# Packing a Helical Binder Against an Alanine-Rich Surface

Small side chains leave shallow surfaces. A binder has to fill such a surface closely without crowding it, and the problem gets harder when charged residues ring the patch, because each one can reward or punish whatever comes near.

That is the situation on 2-amino-4-hydroxy-6-hydroxymethyldihydropteridine pyrophosphokinase from Pseudomonadota, an enzyme of folate biosynthesis. The binder is an 82-residue helical miniprotein. Structures and outcomes here are all computed, not measured: each change in binding reflects how a structure prediction model rated that variant's interface.

Target sequence: MSVTALIGLGGNLGDVRPRLDAAIDALGALPGVRVLARSRFYRTPPWGNVDQPDFVNAAIAVETSLPAHGLLDAMLATERAFGRLRDGERWGPRTLDLDLLAYGDAVIDDARLTVPHPRIAERAFVLLPLADIAADTVLPGLGRVADLLAAIDAAECIPLA

Starting binder: QEKIYNFEGFEFTESRLKEFKKALKEFREKYEEELDEDDEDDLEEIRELIEDFIFLFIRVYGGKGYFMFDADEFIEFLESLQ

On the target, Ala22, Ala26, Ala29, Ala74 and Ala77 form much of the shallow surface, with Leu30, Pro31, Leu66 and Phe82 adding greasy bulk. Asp25, Arg19, Arg80 and Arg86 supply charge. The binder covers this with its first two helices. Each mutant below was built on the template, meaning the best design up to that point.

## 1. Ala23Leu, Phe27Tyr, Glu48Pro

Two edits fell on the binder's helix 1, where Ala23 packed against the target's Ala29 and Phe27 against its Asp25 and Ala26. The third replaced Glu48 on helix 2, which paired its charge with the target's Arg86.

The triple mutant's predicted grip on the target was looser than before, by a plain margin, so the template stayed as it was. The model gave no trustworthy placement for the new side chains. One likely contributor is Pro48, since proline fits poorly within a helix.

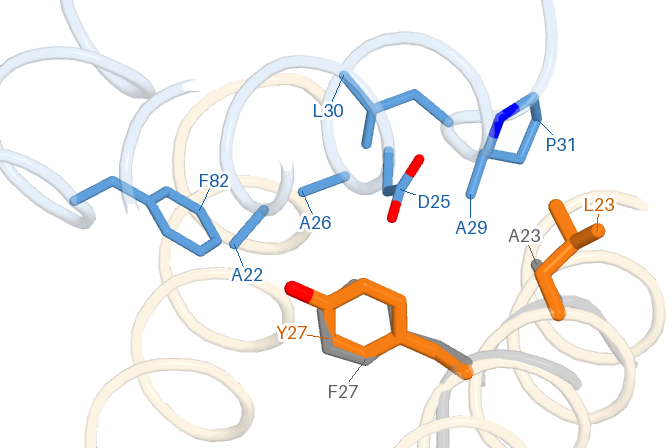
Ala23Leu and Phe27Tyr laid onto the earlier design's pose, with old side chains gray, new ones orange, and target residues including Asp25, Ala26 and Ala29 blue. These views use one predicted model apiece and draw its polar contacts as dashes; only those that persist from model to model count as bonds in the text.

## 2. Leu49Ile, Phe53Glu, Phe55Leu

All three edits were on the binder's helix 2. Leu49 packed on the target's Phe82, Phe53 sat against Ala26 and Ala29, and Phe55 only grazed Arg84 and Arg90.

Scored against the target, this variant showed a large predicted loss in affinity, and the template was kept. Its pose was too uncertain to read new contacts. Phe53Glu probably hurt, because it offered a negative charge to a patch of alanines, though the edits were not separated.

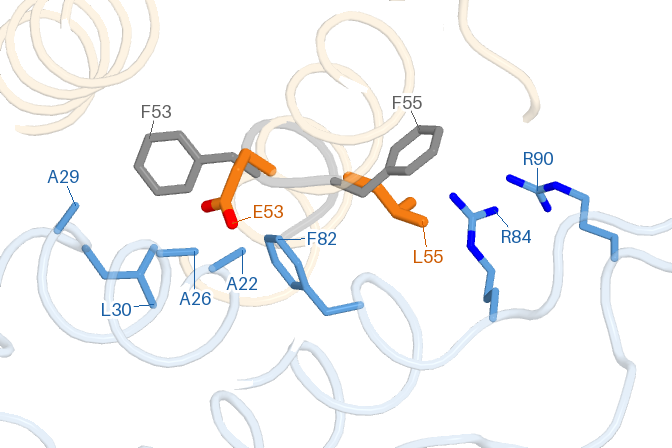
Phe53Glu and Phe55Leu laid onto the earlier design's pose, with the target's Ala26, Ala29, Arg84 and Arg90 among the residues drawn.

## 3. Asp52Glu, Phe53Arg, Phe57Arg

Asp52, on the binder's helix 2, formed salt bridges with the target's Arg19, Arg84 and Arg86 and touched Ala81 and Phe82. Phe53 covered Ala26 and Ala29, while Phe57 covered Leu30 and Pro31.

My guess, following the model, is that this combination weakens binding severely; the template did not change. Again, no reliable contacts could be assigned to the new residues. The likely problem is polarity: two arginines replaced two aromatic rings that had faced mostly nonpolar target residues.

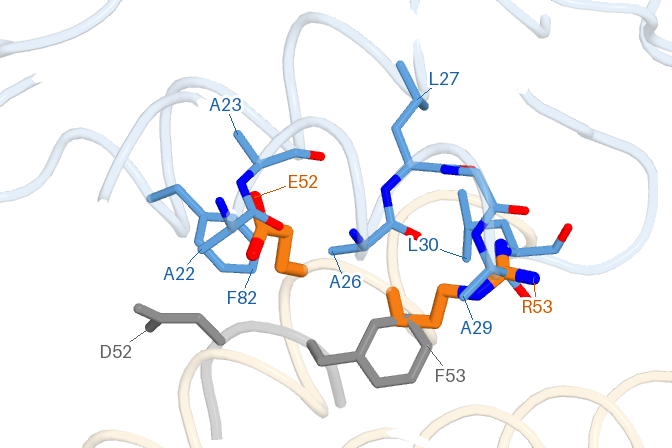
Asp52Glu and Phe53Arg laid onto the earlier design's pose, near the target's Ala26, Ala29, Leu30 and Phe82.

## 4. Ala23Tyr, Glu48Gly, Asp52Glu

This mutant put a large ring at binder position 23, which had rested on the target's Ala29. It also removed the Glu48 side chain and its salt bridge to Arg86, and lengthened Asp52, the residue paired with Arg19, Arg84 and Arg86.

Note: the three edits together are expected to weaken the complex with the target, and by a lot. The template carried on unchanged. The model did not settle on a dependable pose, but losing the charge at position 48, opposite an arginine, may have contributed.

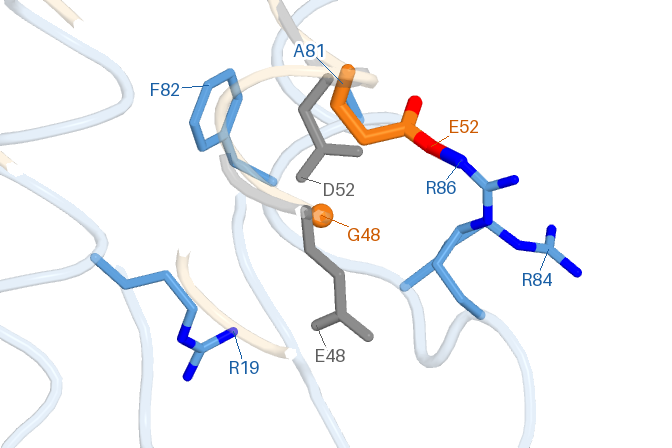
Asp52Glu and Glu48Gly beside the target's Arg19, Ala81, Phe82, Arg84 and Arg86.

## 5. Asp52Gly

Here Asp52 was edited alone. The template's aspartate held salt bridges to three target arginines, Arg19, Arg84 and Arg86, and also packed on Ala81 and Phe82. Glycine has no side chain with which to keep any of that.

The prediction placed Asp52Gly far above the running best, and it became the new template. Gly52 itself made only slight contact with Ala81 and Phe82. Around it, the binder's Glu48 gained a salt bridge with Arg19, Leu49 reached Ala22, and Phe55 packed on Ala77. The lost salt bridges would suggest the opposite result; perhaps the smaller residue let its neighbors settle better.

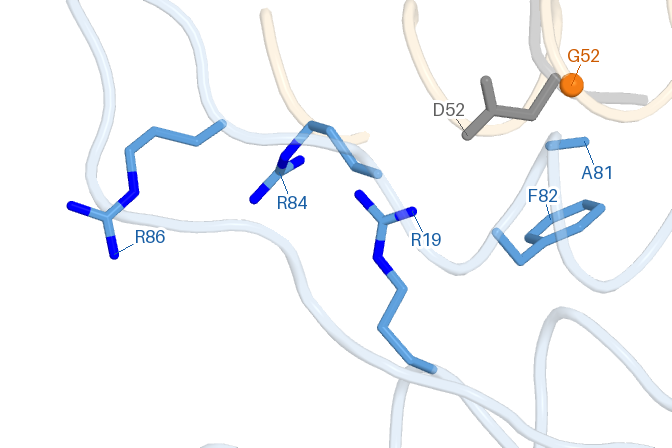
Asp52Gly beside the target's Arg19, Ala81, Phe82, Arg84 and Arg86.

## 6. Lys30Arg, Leu49Tyr, Tyr66Pro

On the binder's helix 1, Lys30 made a salt bridge with the target's Asp25. On helix 2, Leu49 packed on Ala22 and Phe82. Tyr66, in a loop, had no steady contact with the target.

This mutant's predicted grip was plainly tighter than before, and all three edits entered the template. Arg30 kept the salt bridge and packed on Asp25, but came near the like-charged Arg38. Tyr49 kept both of its predecessor's contacts and added Arg19, plausibly because its ring is larger. Pro66 still touched nothing, and the edits' shares cannot be separated.

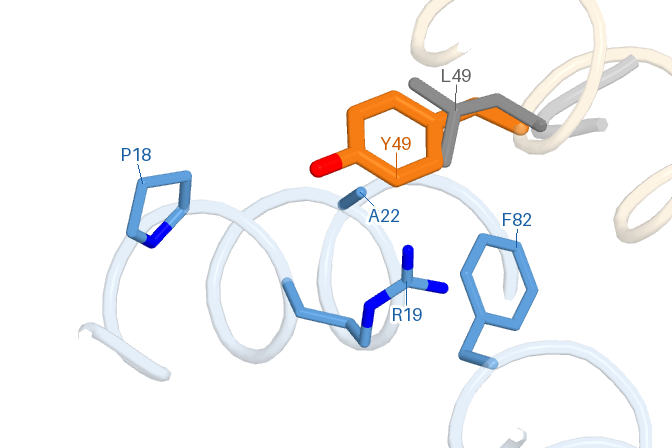
Leu49Tyr beside the target's Pro18, Arg19, Ala22 and Phe82.

## 7. Arg16Asn, Arg30Leu, Glu51Arg

The binder's Arg16 packed on the target's Pro31, and Arg30 held its salt bridge with Asp25. Glu51, on helix 2, paired with Arg90. All three were replaced at once.

Scored against the target, the variant came out with a large predicted loss in affinity, leaving the template alone. Asn16 and Arg51 had no steady contacts, and Leu30 still packed on Asp25 but could not pair with its charge. That missing charge is a reasonable suspect, alongside the other two edits.

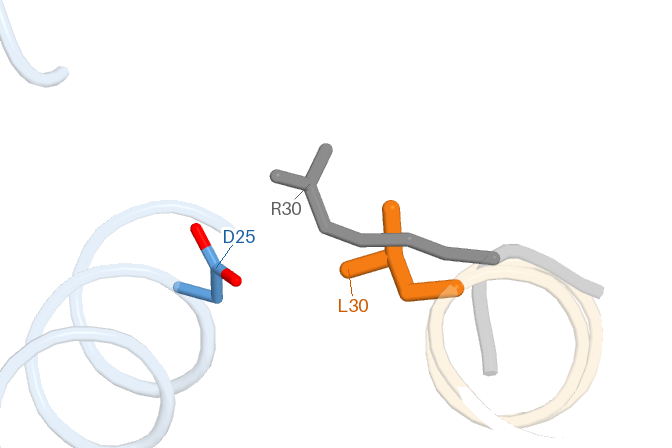
Arg30Leu beside the target's Asp25.

## 8. Arg30Lys, Glu33Lys, Phe67Asp

The first edit returned binder position 30 to its original lysine, replacing an arginine that paired with the target's Asp25 while sitting near Arg38. Glu33, on helix 1, and Phe67, in a loop, made no steady contact with the target.

My guess, from the predicted score, is that this set strengthens binding by a plain margin, and the template took on all three edits. Lys30 kept the salt bridge and was no longer crowded by Arg38, which may have helped. Lys33 and Asp67 remained clear of the target, so the contacts do not reveal what they contributed.

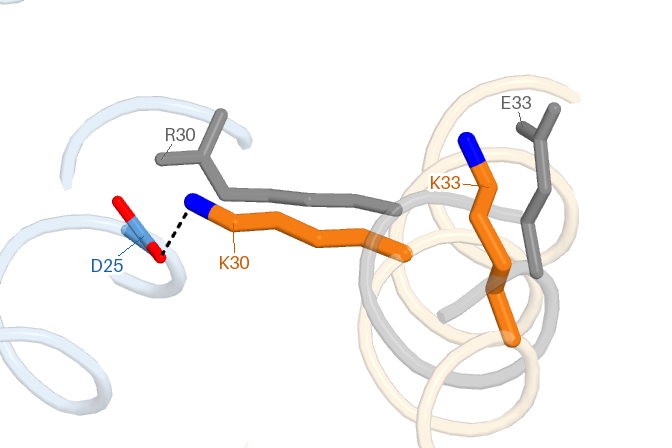
Arg30Lys and Glu33Lys, with the target's Asp25 drawn.

## 9. Glu45Leu, Arg59Glu, Ser80Glu

On the binder's helix 2, Glu45 lay near the target's like-charged Asp15. Arg59 packed on Ala77 while facing another like charge, Arg80. Ser80, on helix 3, was away from the interface.

Note: this mutant is expected to leave the complex with the target about as strong as before, and its edits were not adopted. Glu59 stayed on Ala77 and formed a salt bridge with Arg80, as opposite charges would favor. Leu45 made only a light contact with Arg19, and Tyr49 lost its own contact there. The contacts do not explain why the better-matched charge brought no overall gain.

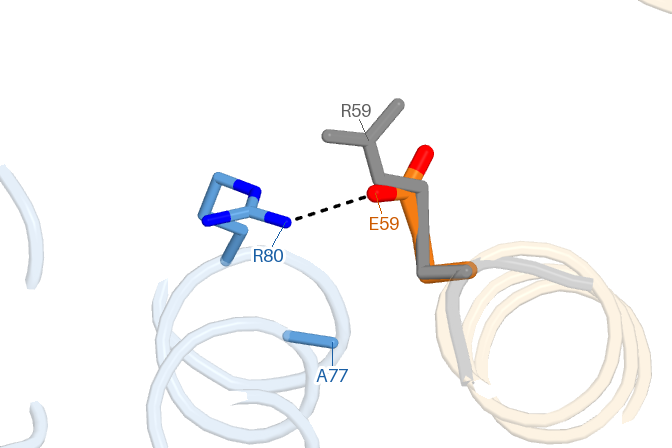
Arg59Glu beside the target's Ala77 and Arg80.

## 10. Tyr31His, Asp42Ile, Phe53Ile

The binder's Tyr31, on helix 1, packed on the target's Ala22 and hydrogen-bonded to Asp25. Phe53 lay across Ala26 and Ala29. Asp42, at the helix 2 end of the binder, touched nothing steadily.

Scoring placed the triple mutant far below the running best, again a prediction, and the template held. His31 kept only a faint contact with Asp25, and Ile53 kept Ala26 but lost Ala29. The smaller, nonaromatic Ile53 probably covered less of the alanine surface, though its share of the loss is unknown.

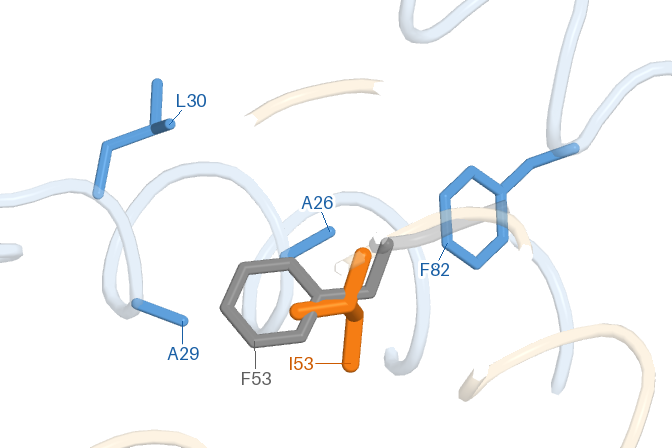
Phe53Ile beside the target's Ala26, Ala29, Leu30 and Phe82.

## 11. Val60Arg

Val60, on the binder's helix 2, packed on the target's Leu30, Leu66 and Ala74. This single edit put a long, positively charged side chain in its place.

The predicted grip of Val60Arg was much looser than before, and valine stayed in the template. Arg60 still lay against Leu30 and Leu66, but traded Ala74 for Gly70. The likely reason is that a charge gains little among such nonpolar neighbors.

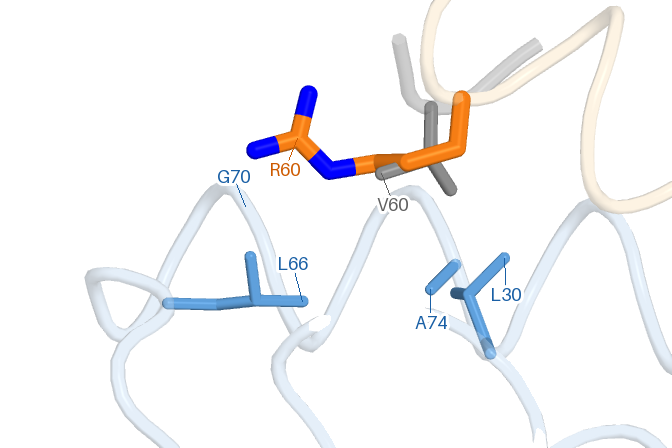
Val60Arg beside the target's Leu30, Leu66, Gly70 and Ala74.

## 12. Arg47Glu, Tyr49Leu, Asp70Glu

Tyr49, on the binder's helix 2, packed on the target's Arg19, Ala22 and Phe82. Arg47, on the same helix, and Asp70, in a loop, had no steady target contact.

Scored against the target, this combination showed a large predicted loss in affinity, so the template kept its tyrosine. Leu49 touched the same three residues, while contacts elsewhere thinned: Leu56 left Ala74 and Phe57 left Leu30. Losing the aromatic ring may have mattered, but the contacts alone do not settle it.

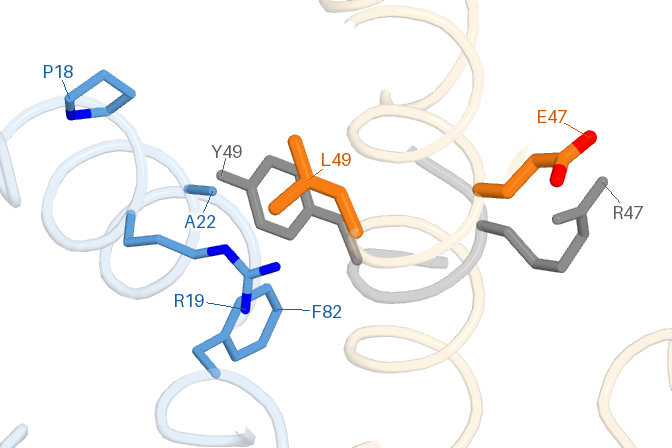
Tyr49Leu and Arg47Glu, with the target's Pro18, Arg19, Ala22 and Phe82 drawn.

## 13. Phe53Ile, Leu56Met, Tyr61Asp

These edits ran along the binder's helix 2. Phe53 covered the target's Ala26 and Ala29, and Leu56 packed on Ala26, Leu30 and Ala74. Tyr61 packed on Leu30, Pro31 and Leu66, and its side chain hydrogen-bonded to the backbone of Pro31.

My guess, guided by the model, is that the trio weakens binding badly; nothing was carried forward. The pose was not reliable enough to describe new contacts. Asp61 is one plausible cause, since it placed a charge where an aromatic ring had met nonpolar residues.

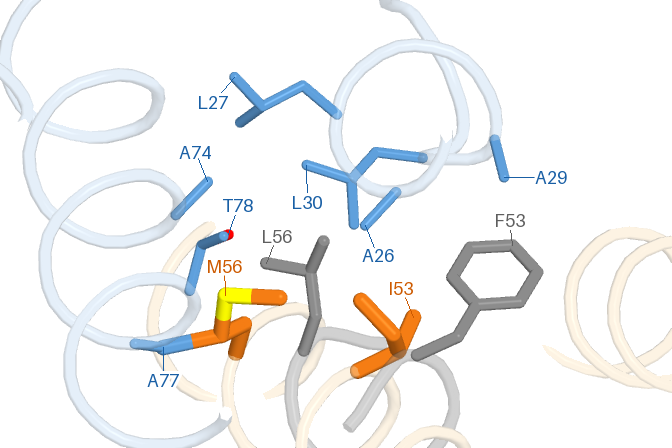
Leu56Met and Phe53Ile, with the target's Ala26, Ala29, Leu30 and Ala74 among the residues drawn.

## 14. Val60Met

This mutant returned to Val60 and its contacts with the target's Leu30, Leu66 and Ala74. Methionine is also nonpolar, but longer and more flexible.

Note: Val60Met is expected to weaken the complex with the target, plainly though not drastically, and the template kept valine. Met60 held on to Leu30 and Ala74 but lost Leu66. Nearby, Phe55 lost Ala77 and Leu56 lost Ala74, even as Tyr49 gained contacts at Pro18 and Arg19. The longer side chain may simply have fitted less well.

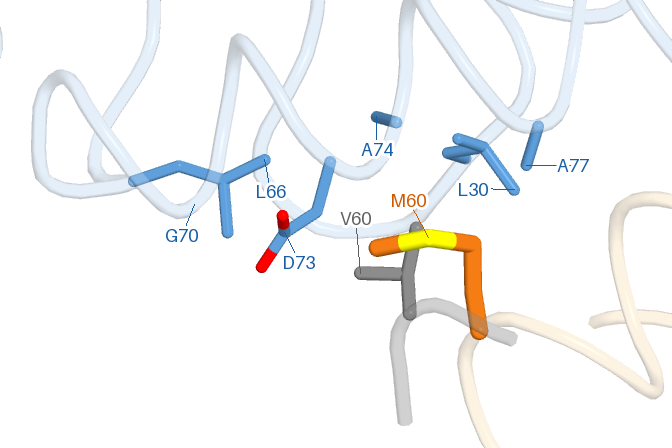
Val60Met beside the target's Leu30, Leu66, Gly70, Asp73, Ala74 and Ala77.

## 15. Arg59Phe

Arg59, on the binder's helix 2, packed on the target's Ala77 with its charge near that of Arg80. Phenylalanine removed the like charge and added a bulky ring.

The prediction placed Arg59Phe plainly below the running best, so arginine remained. Phe59 packed on both Ala77 and Arg80, but the binder's Phe55 lost its contacts with those same two residues. The new ring's bulk may have displaced its neighbor.

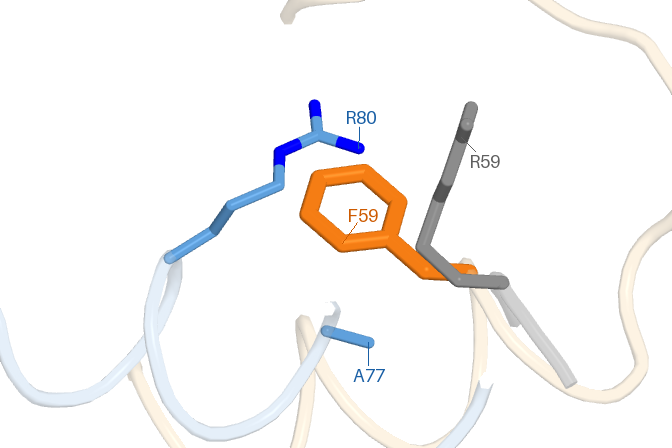
Arg59Phe beside the target's Ala77 and Arg80.

## 16. Asp42Trp, Gly52Tyr, Phe53Met

Asp42 had no steady contact with the target, and Gly52 only skimmed Ala81 and Phe82. Phe53 packed on Ala26 and Ala29. This mutant enlarged the first two side chains and replaced the third's ring with a flexible chain.

Its predicted grip was far looser than before, and the template stood. Trp42 found Pro18 and Tyr52 packed on Ala81, but Met53 kept only Ala26. The whole binder also shifted in the model, and Glu48 lost its salt bridge with Arg19. Bulk at position 52 may have forced that shift, although the edits came together.

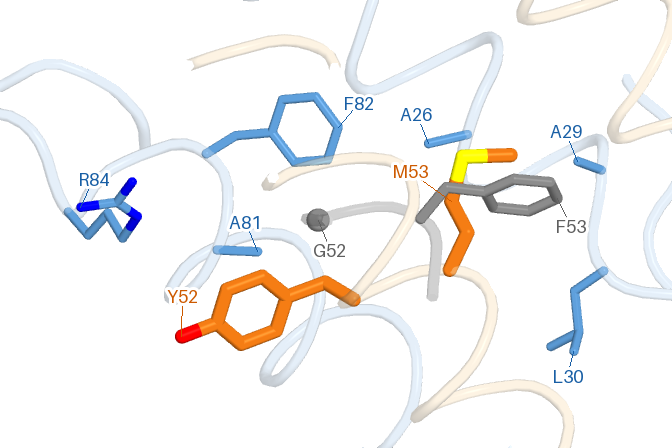
Phe53Met and Gly52Tyr, with the target's Ala26, Ala29, Ala81 and Phe82 among the residues drawn.

## The best design

The eighth mutant remained the overall best, predicted to bind far better than the start. It differs from the starting binder by Glu33Lys, Leu49Tyr, Asp52Gly, Tyr66Pro and Phe67Asp.

Final binder: QEKIYNFEGFEFTESRLKEFKKALKEFREKYEKELDEDDEDDLEEIREYIEGFIFLFIRVYGGKGPDMFDADEFIEFLESLQ

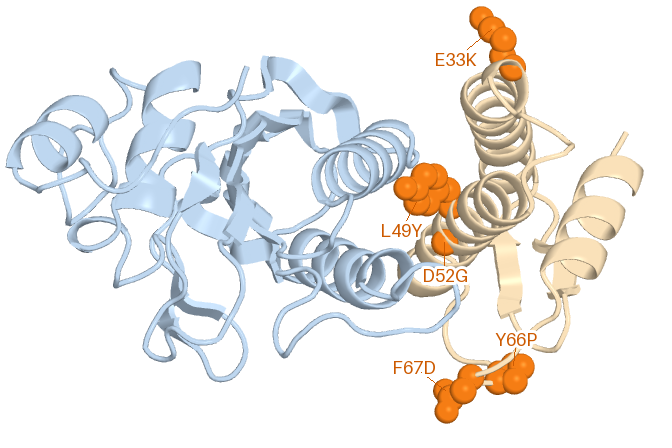
The whole final complex, with the target pale blue, the binder pale orange, and side chains that differ from the start shown as orange spheres.

## What this target wants from a binder

The predictions favor a nonpolar stripe along the binder's helix 2. Phe53 belongs against the target's Ala26 and Ala29: glutamate, arginine, isoleucine and methionine all appeared there in losing mutants, though never alone. Val60 is better supported, because arginine and methionine each lost as single edits. Compact and nonpolar looks best beside Leu30, Leu66 and Ala74. Leu56, Phe57 and Tyr61 extend the stripe, and their replacements appeared only in losing combinations.

Position 52 favors almost nothing at all. Glycine alone brought a large predicted gain despite giving up three salt bridges, while larger residues there appeared only in losing sets. Next to it, position 49 seems to suit tyrosine, which reaches Arg19, Ala22 and Phe82, but that rests on grouped edits.

Charge is favored where it has a partner. A positive residue at position 30 suits Asp25, with lysine and arginine not cleanly separated, and Glu48 can pair with Arg19. At position 59, a matched charge gave no clear gain and a bulky ring was predicted to hurt.

What to avoid, then, is charge within the nonpolar stripe, bulk at position 52, and the assumption that more contacts or more salt bridges must mean tighter binding.